# Reshaping a nanobody against a Cro/CI family regulator

The target, a Cro/CI family transcriptional regulator from Alteromonadales: MPFGQLVQPLSTSVGENGVEVRLIEQGQGVPNVDAYWMSVAPNTRREAEAHATGTQETITVISGTLEAGNISSTQLLLPGQSIAFSADLPHVYKTQDEWVTCLITIVYHKEAIK

The starting nanobody: EVQLVESGGGLVRAGGSLRLSCAASLRGVSFSSSVVGWFRQDPGKEREFVAAIIISLDFTSYPDSVKGRFTISKDNARNAVYLQMNNLKPEDTAVYYCAVFALDYSVRQWKMYWGQGTQVTVSS

This is the structural model for those sequences.
């Protein structure tokens, strides 16, 4: 699971690590693409483990200011801005003094290459 | 293919109301699984999120600056989204953009599509 143990947060309360995630759509194609709505509490830093080889992630910020990307190569994203990076490397999401809401897509190319 | 056309902008006195519309022509893209939002921007300033709705979940989100004054709503039959703006203030003056985040089936990629914007001006 790309977001650990968060299944479907239904409230504005933060989850175990200050992150709330809602599944918009789980893809069933080749490549397989999932989309999520994610909210991150203020003053939060979430490191995410590398996904399977060939996995790509795109984040589009809806509200707030998000620092995100591979741990050694993050970018600061304002509302309406996006980043794409290789999610098969360690990556991070970091907030400052405000909530961040963003849209995430995860593409799992590896399964198409069996 | 996605085309977004905003309408309903204009000049209004403080305390007044406007209703913005975003008509979407969605070919090869699912409206029912999309997220539709409104953003606003003054020249030389950061684009600011105003409202969003996750169509499939009927879930809406607003920043504190407009919560209680603005309401986003949808019309699935018309592939349209509306922003009702009440109790307008001079600081609400901006160009308002409709945006859609949706899966493009032809390339199997989620994309962000933007309208051209509509001017809202609130005078004292």

The site lies mostly on the target's β-strands, where hydrophobic I24, W37, I62 and L103 sit alongside charged R22 and E25. The nanobody meets it with all three CDR loops and two framework phenylalanines. Numbering runs sequentially along each chain, without an antibody scheme.

Every structure and effect on binding described here comes from computation, not experiment. Each trial makes replacements in the template, the best design so far.

## Trial 1: I54L+L57E+W110N+M112L

I54L+L57E+W110N+M112L is predicted to be deleterious. In the template, CDR2's I54 rests on target I24 and W37, while CDR3's W110 lies against target I24, E25, V33, A35 and T105. The variant cannot be placed reliably. Losing the broad tryptophan ring is a plausible cause, but no replacement is isolated.

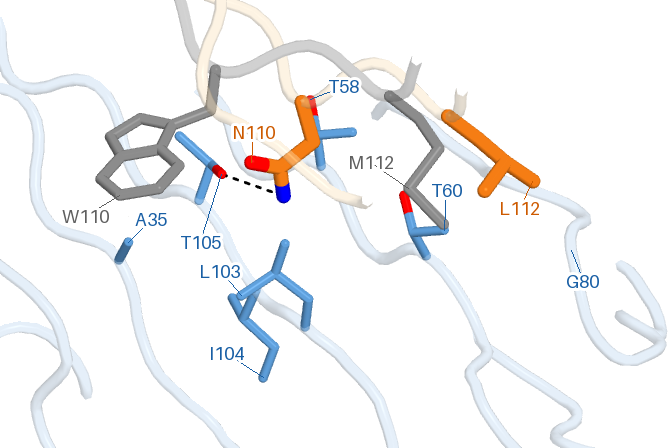
W110N and M112L near target T60, L103 and T105, with old side chains gray, new ones orange and target residues blue. Throughout, dashed lines are the polar contacts of just the one model drawn; only those that persist from model to model count as bonds in the text.

## Trial 2: Y105R+Q109E+K111L+M112V

The CDR3 set Y105R+Q109E+K111L+M112V ranks lower. The first three positions make no lasting target contact before or after. M112 grazes target T60 and I62, whereas the shorter valine reaches only T60. Binder F101 gains a contact with target I62, so the contacts offer no clear explanation.

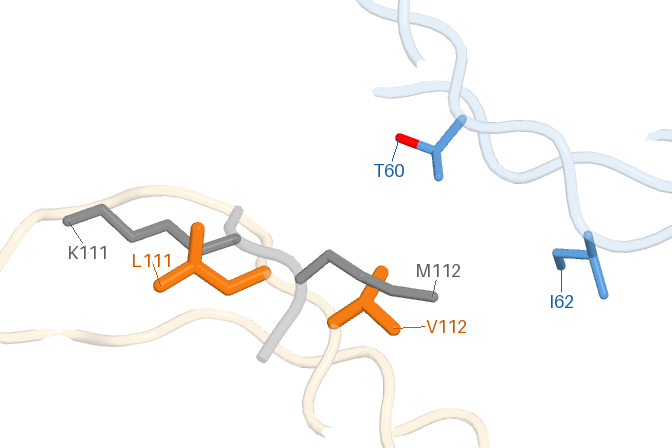
M112V and K111L with target T60 and I62.

## Trial 3: F101N

The predicted effect of F101N is strongly negative. This CDR3 phenylalanine sits against target L103 and T105, and with asparagine no dependable binding arrangement emerges. A small polar amide probably cannot cover the surface that the ring does.

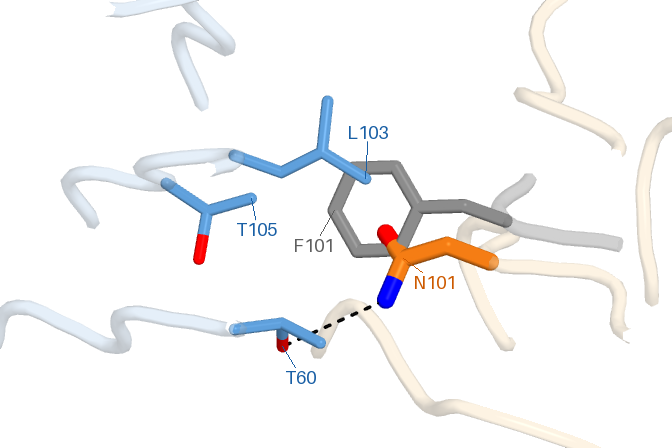
F101N with target T60, L103 and T105.

## Trial 4: L57E+Y105E+S106R+R108G

L57E+Y105E+S106R+R108G is predicted to be beneficial and becomes the template. In CDR2, a leucine that only brushes target L23 gives way to a glutamate that forms a salt bridge with target R22. In CDR3, positions 105 and 106 still lack steady contacts, and R108G gives up packing and a hydrogen bond to the backbone of target V30. Binder I54 and F101 gain contacts with target R22 and I24, respectively. The salt bridge may contribute, but the credit belongs to the set.

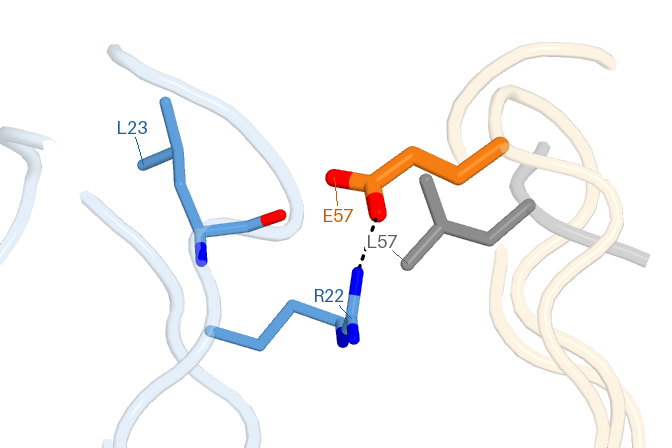
L57E with target R22 and L23.

## Trial 5: F59L

F59L ranks lower than the template. The CDR2 ring lies against target R22 and W37, while leucine holds neither, and binder I54 also loses R22. A flat aromatic face probably suits the planar groups of arginine and tryptophan better.

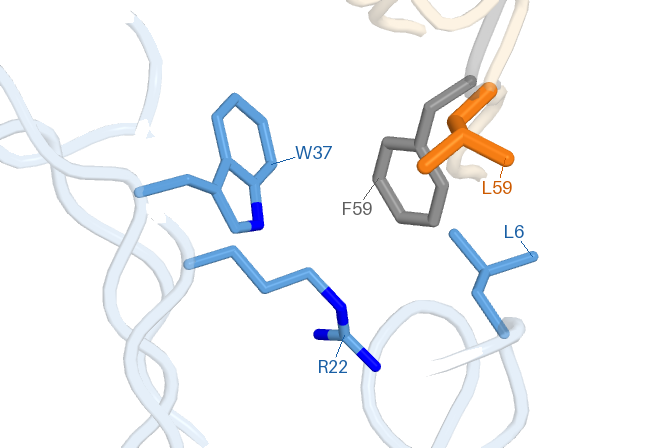
F59L with target R22 and W37.

## Trial 6: I54Y

I54Y is predicted to be strongly deleterious. Isoleucine tucks against target R22 and W37, but the tyrosine variant has no trustworthy placement. Its larger, polar-tipped ring may crowd this part of CDR2.

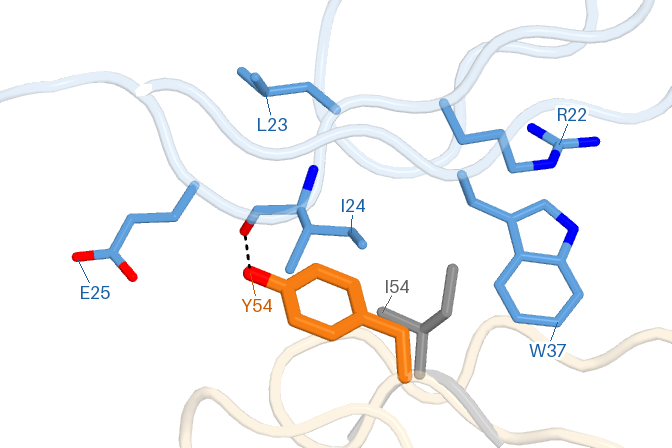
I54Y with target R22, I24 and W37.

## Trial 7: F101L

With F101L, the design ranks far lower. The template's ring touches target I24 and L103, and leucine leaves the modelled complex uncertain. Hydrophobicity alone seems insufficient, which suggests that the ring's size or shape matters.

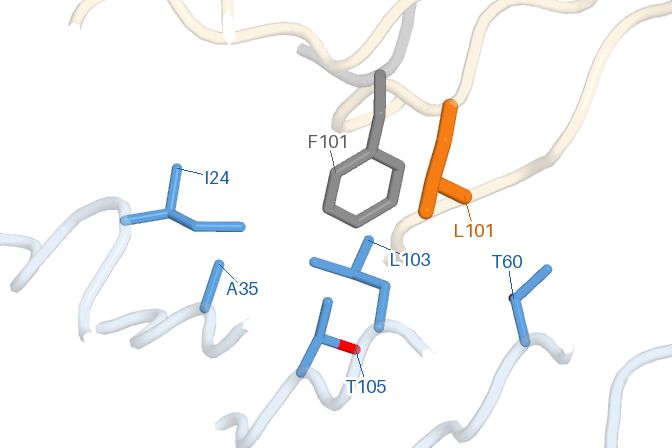
F101L with target I24, T60 and L103.

## Trial 8: V35I+D58G+A102G+M112P

V35I+D58G+A102G+M112P has a strongly negative predicted effect. CDR1's V35 contacts target I24 and W37, while binder M112 only skims the target and D58 and A102 make no regular contact. Crowding at 35 or altered loop flexibility could be responsible, but without a reliable structure the cause stays open.

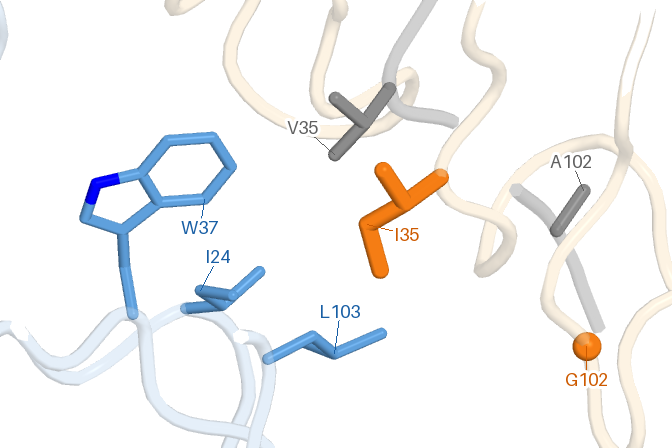
V35I and A102G with target I24, W37 and L103.

## Trial 9: S56F

S56F is predicted to be deleterious. The CDR2 serine lightly touches target I24, and phenylalanine finds no stable partner. The replacement appears to add hydrophobic bulk without burying it against the target.

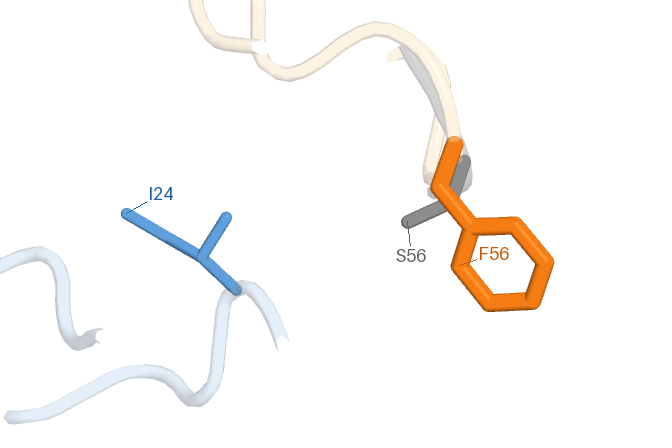
S56F with target I24.

## Trial 10: F59M

The predicted effect of F59M is negative. Methionine keeps the contact with target R22 but drops W37. Binder I54 and F101 lose target R22 and I24, respectively, although binder E46 picks up target L78. A flexible chain seems an incomplete substitute for the ring.

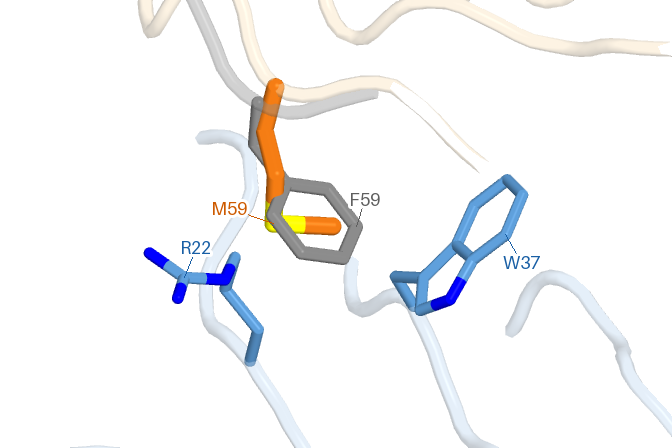
F59M with target R22 and W37.

## Trial 11: S61L

S61L ranks lower. Both side chains contact target W37 from CDR2, but with leucine the nanobody shifts on the target. The larger group may not fit without disturbing the surrounding interface.

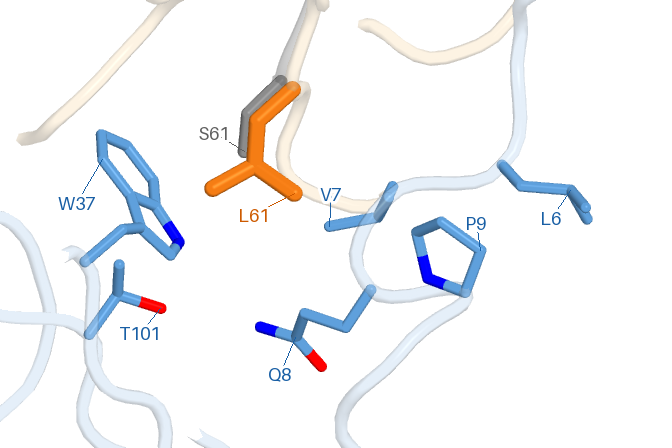
S61L with target L6, P9 and W37.

## Trial 12: F101T

F101T is predicted to be deleterious. Threonine keeps target L103 but loses I24, and the nanobody moves. Binder V35 and W110 gain target L103 while losing I24 and E25, respectively, and binder I54 loses target R22. Reduced coverage may explain the decline, though not why threonine fares better than leucine.

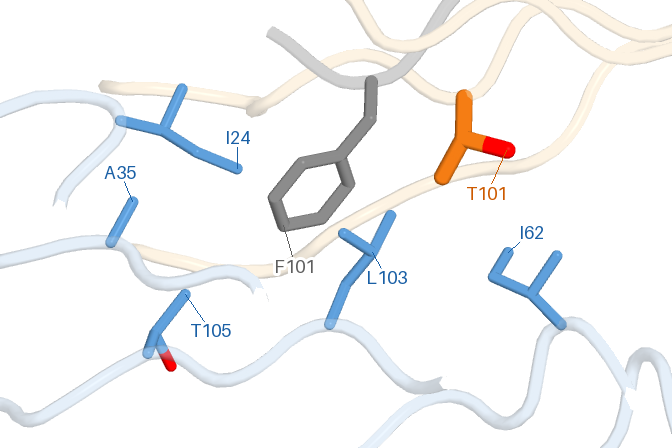
F101T with target I24, I62 and L103.

## Trial 13: F59D

F59D ranks far lower. Aspartate still contacts target R22 and adds a salt bridge to it, but the contact with target W37 disappears. Charge pairing apparently cannot compensate for the lost aromatic packing.

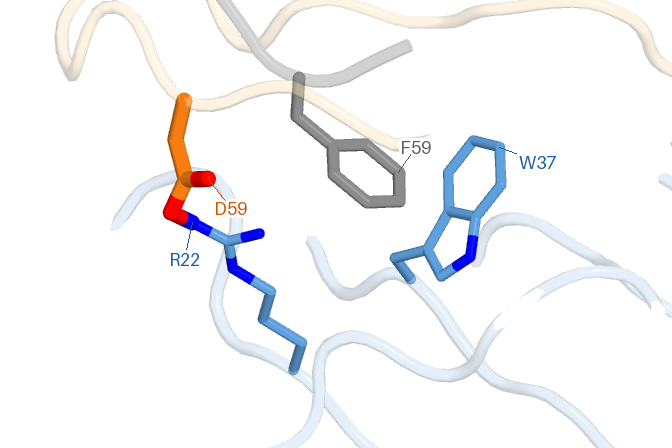
F59D with target R22 and W37.

## Trial 14: M112P

M112P has a positive predicted effect and is carried forward. Methionine only skims target T60, I62 and L103, whereas proline settles against target G80. The nanobody shifts: its V35, I54 and F101 trade contacts with target I24, R22 and I24 for L103, I24 and T60, respectively. Proline's constrained backbone may help seat CDR3. The same replacement appears in trial 8, so a losing set can contain a useful change.

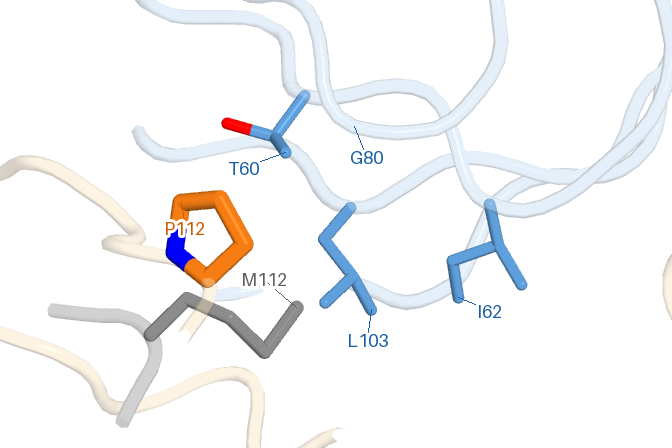
M112P with target T60, I62, G80 and L103.

## Trial 15: E105Y

E105Y ranks higher and joins the template, restoring the starting residue. Glutamate sits near target E25, where like charges probably repel. Tyrosine instead hydrogen-bonds to E25 and lies against both it and target Q28. Here, a replacement inherited from a winning set proves worth undoing.

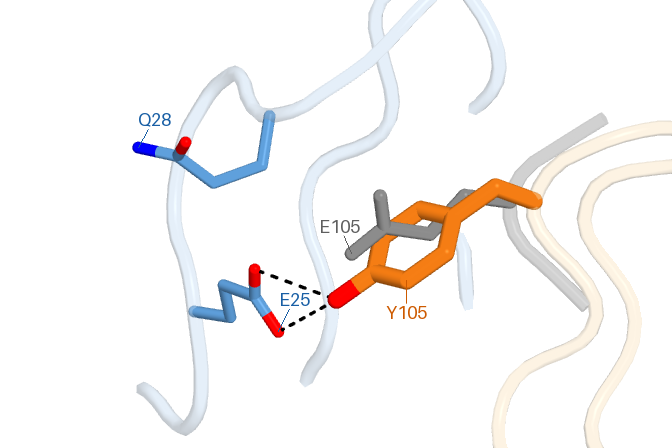
E105Y with target E25 and Q28.

## Trial 16: F101V

F101V is predicted to be strongly deleterious. The ring now spans target T60, I62 and L103, of which valine reaches only L103. Binder W110 gains target T105 but loses its backbone hydrogen bond to T60. Again, a smaller side chain seems unable to fill the space.

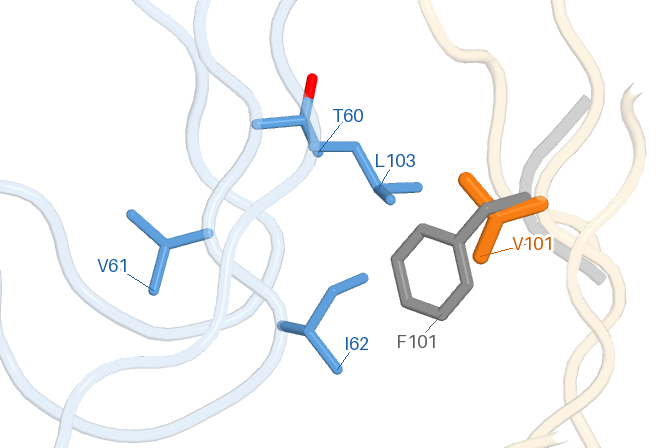
F101V with target T60, I62 and L103.

## Trial 17: F59K

For F59K, the predicted effect is strongly negative. Lysine loses target W37 and, while still touching target R22, places a positive charge beside it. Repulsion may contribute, but aspartate also fares badly, pointing to the missing ring as a shared cause.

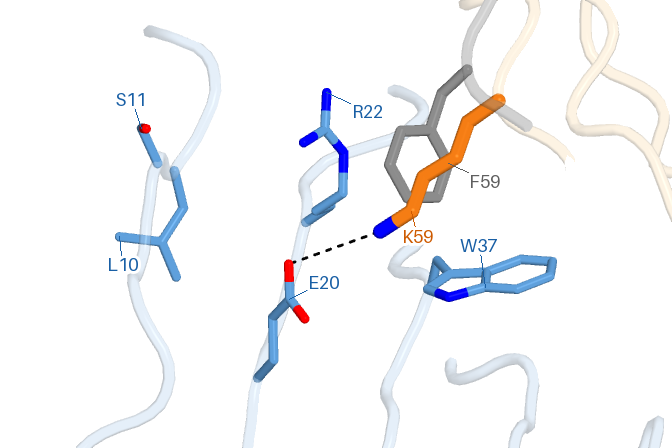
F59K with target E20, R22 and W37.

## Trial 18: R106E

R106E is predicted to be beneficial and enters the template. Either side chain merely brushes target P31, so direct contacts do not explain the gain. Elsewhere in CDR3, binder L103 gains target A35, and W110 exchanges packing against target T60 for T105, suggesting an indirect effect through the loop.

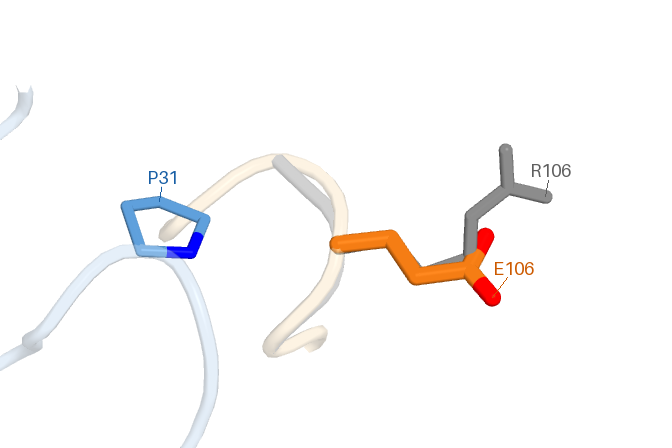
R106E with target P31.

## Trial 19: P112Q

P112Q ranks lower, so proline stays. Glutamine swaps the packing against target G80 for a hydrogen bond to its backbone. Binder L103 moves from target A35 to V33, binder Q109 loses target T58, and W110 loses its backbone hydrogen bond to target T60. This fits the idea that proline holds CDR3 in a favorable shape.

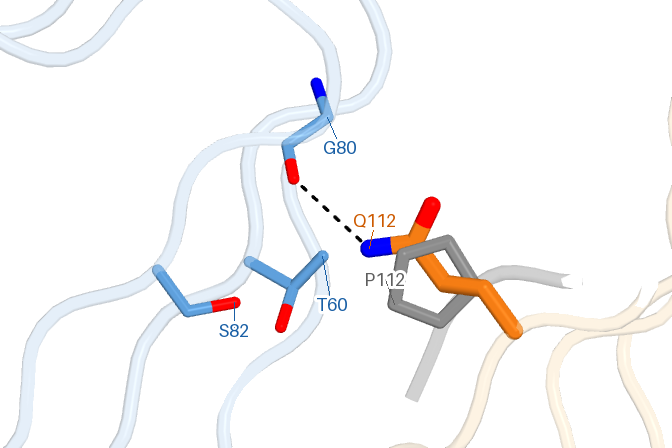
P112Q with target T60, G80 and S82.

## The final design

The best design comes from trial 18 and ranks far higher than the start, from which it differs by L57E+S106E+R108G+M112P. Its complex is predicted with confidence.

The final sequence: EVQLVESGGGLVRAGGSLRLSCAASLRGVSFSSSVVGWFRQDPGKEREFVAAIIISEDFTSYPDSVKGRFTISKDNARNAVYLQMNNLKPEDTAVYYCAVFALDYEVGQWKPYWGQGTQVTVSS

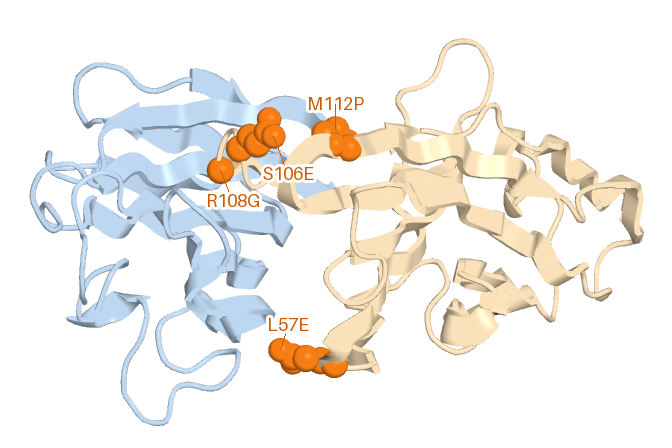
The whole final complex, with the target pale blue, the binder pale orange and side chains that differ from the start as orange spheres.

## What this target wants

The predictions favor an interface built around two binder phenylalanines: F59 against target R22 and W37, and F101 across target T60, I62 and L103. Every replacement tried at either ranks lower, though none is aromatic. Binder V35, A52, I54 and S61 also surround target W37, and framework F39 and F49 cover target I62. Binder W110 makes broad contacts, including target I24, A35 and L103, but is never tested alone.

Around this core, the predictions favor tyrosine at 105 beside target E25 and proline at 112 against target G80. Glutamate is preferred to arginine at 106, for unclear reasons. Binder E57 pairs with target R22, and G108's backbone hydrogen-bonds to target T58 and T105, although these two are supported only as part of a set.

The predictions argue against shrinking either phenylalanine, adding bulk at binder positions 54, 56 or 61, and placing like charges next to target R22 or E25.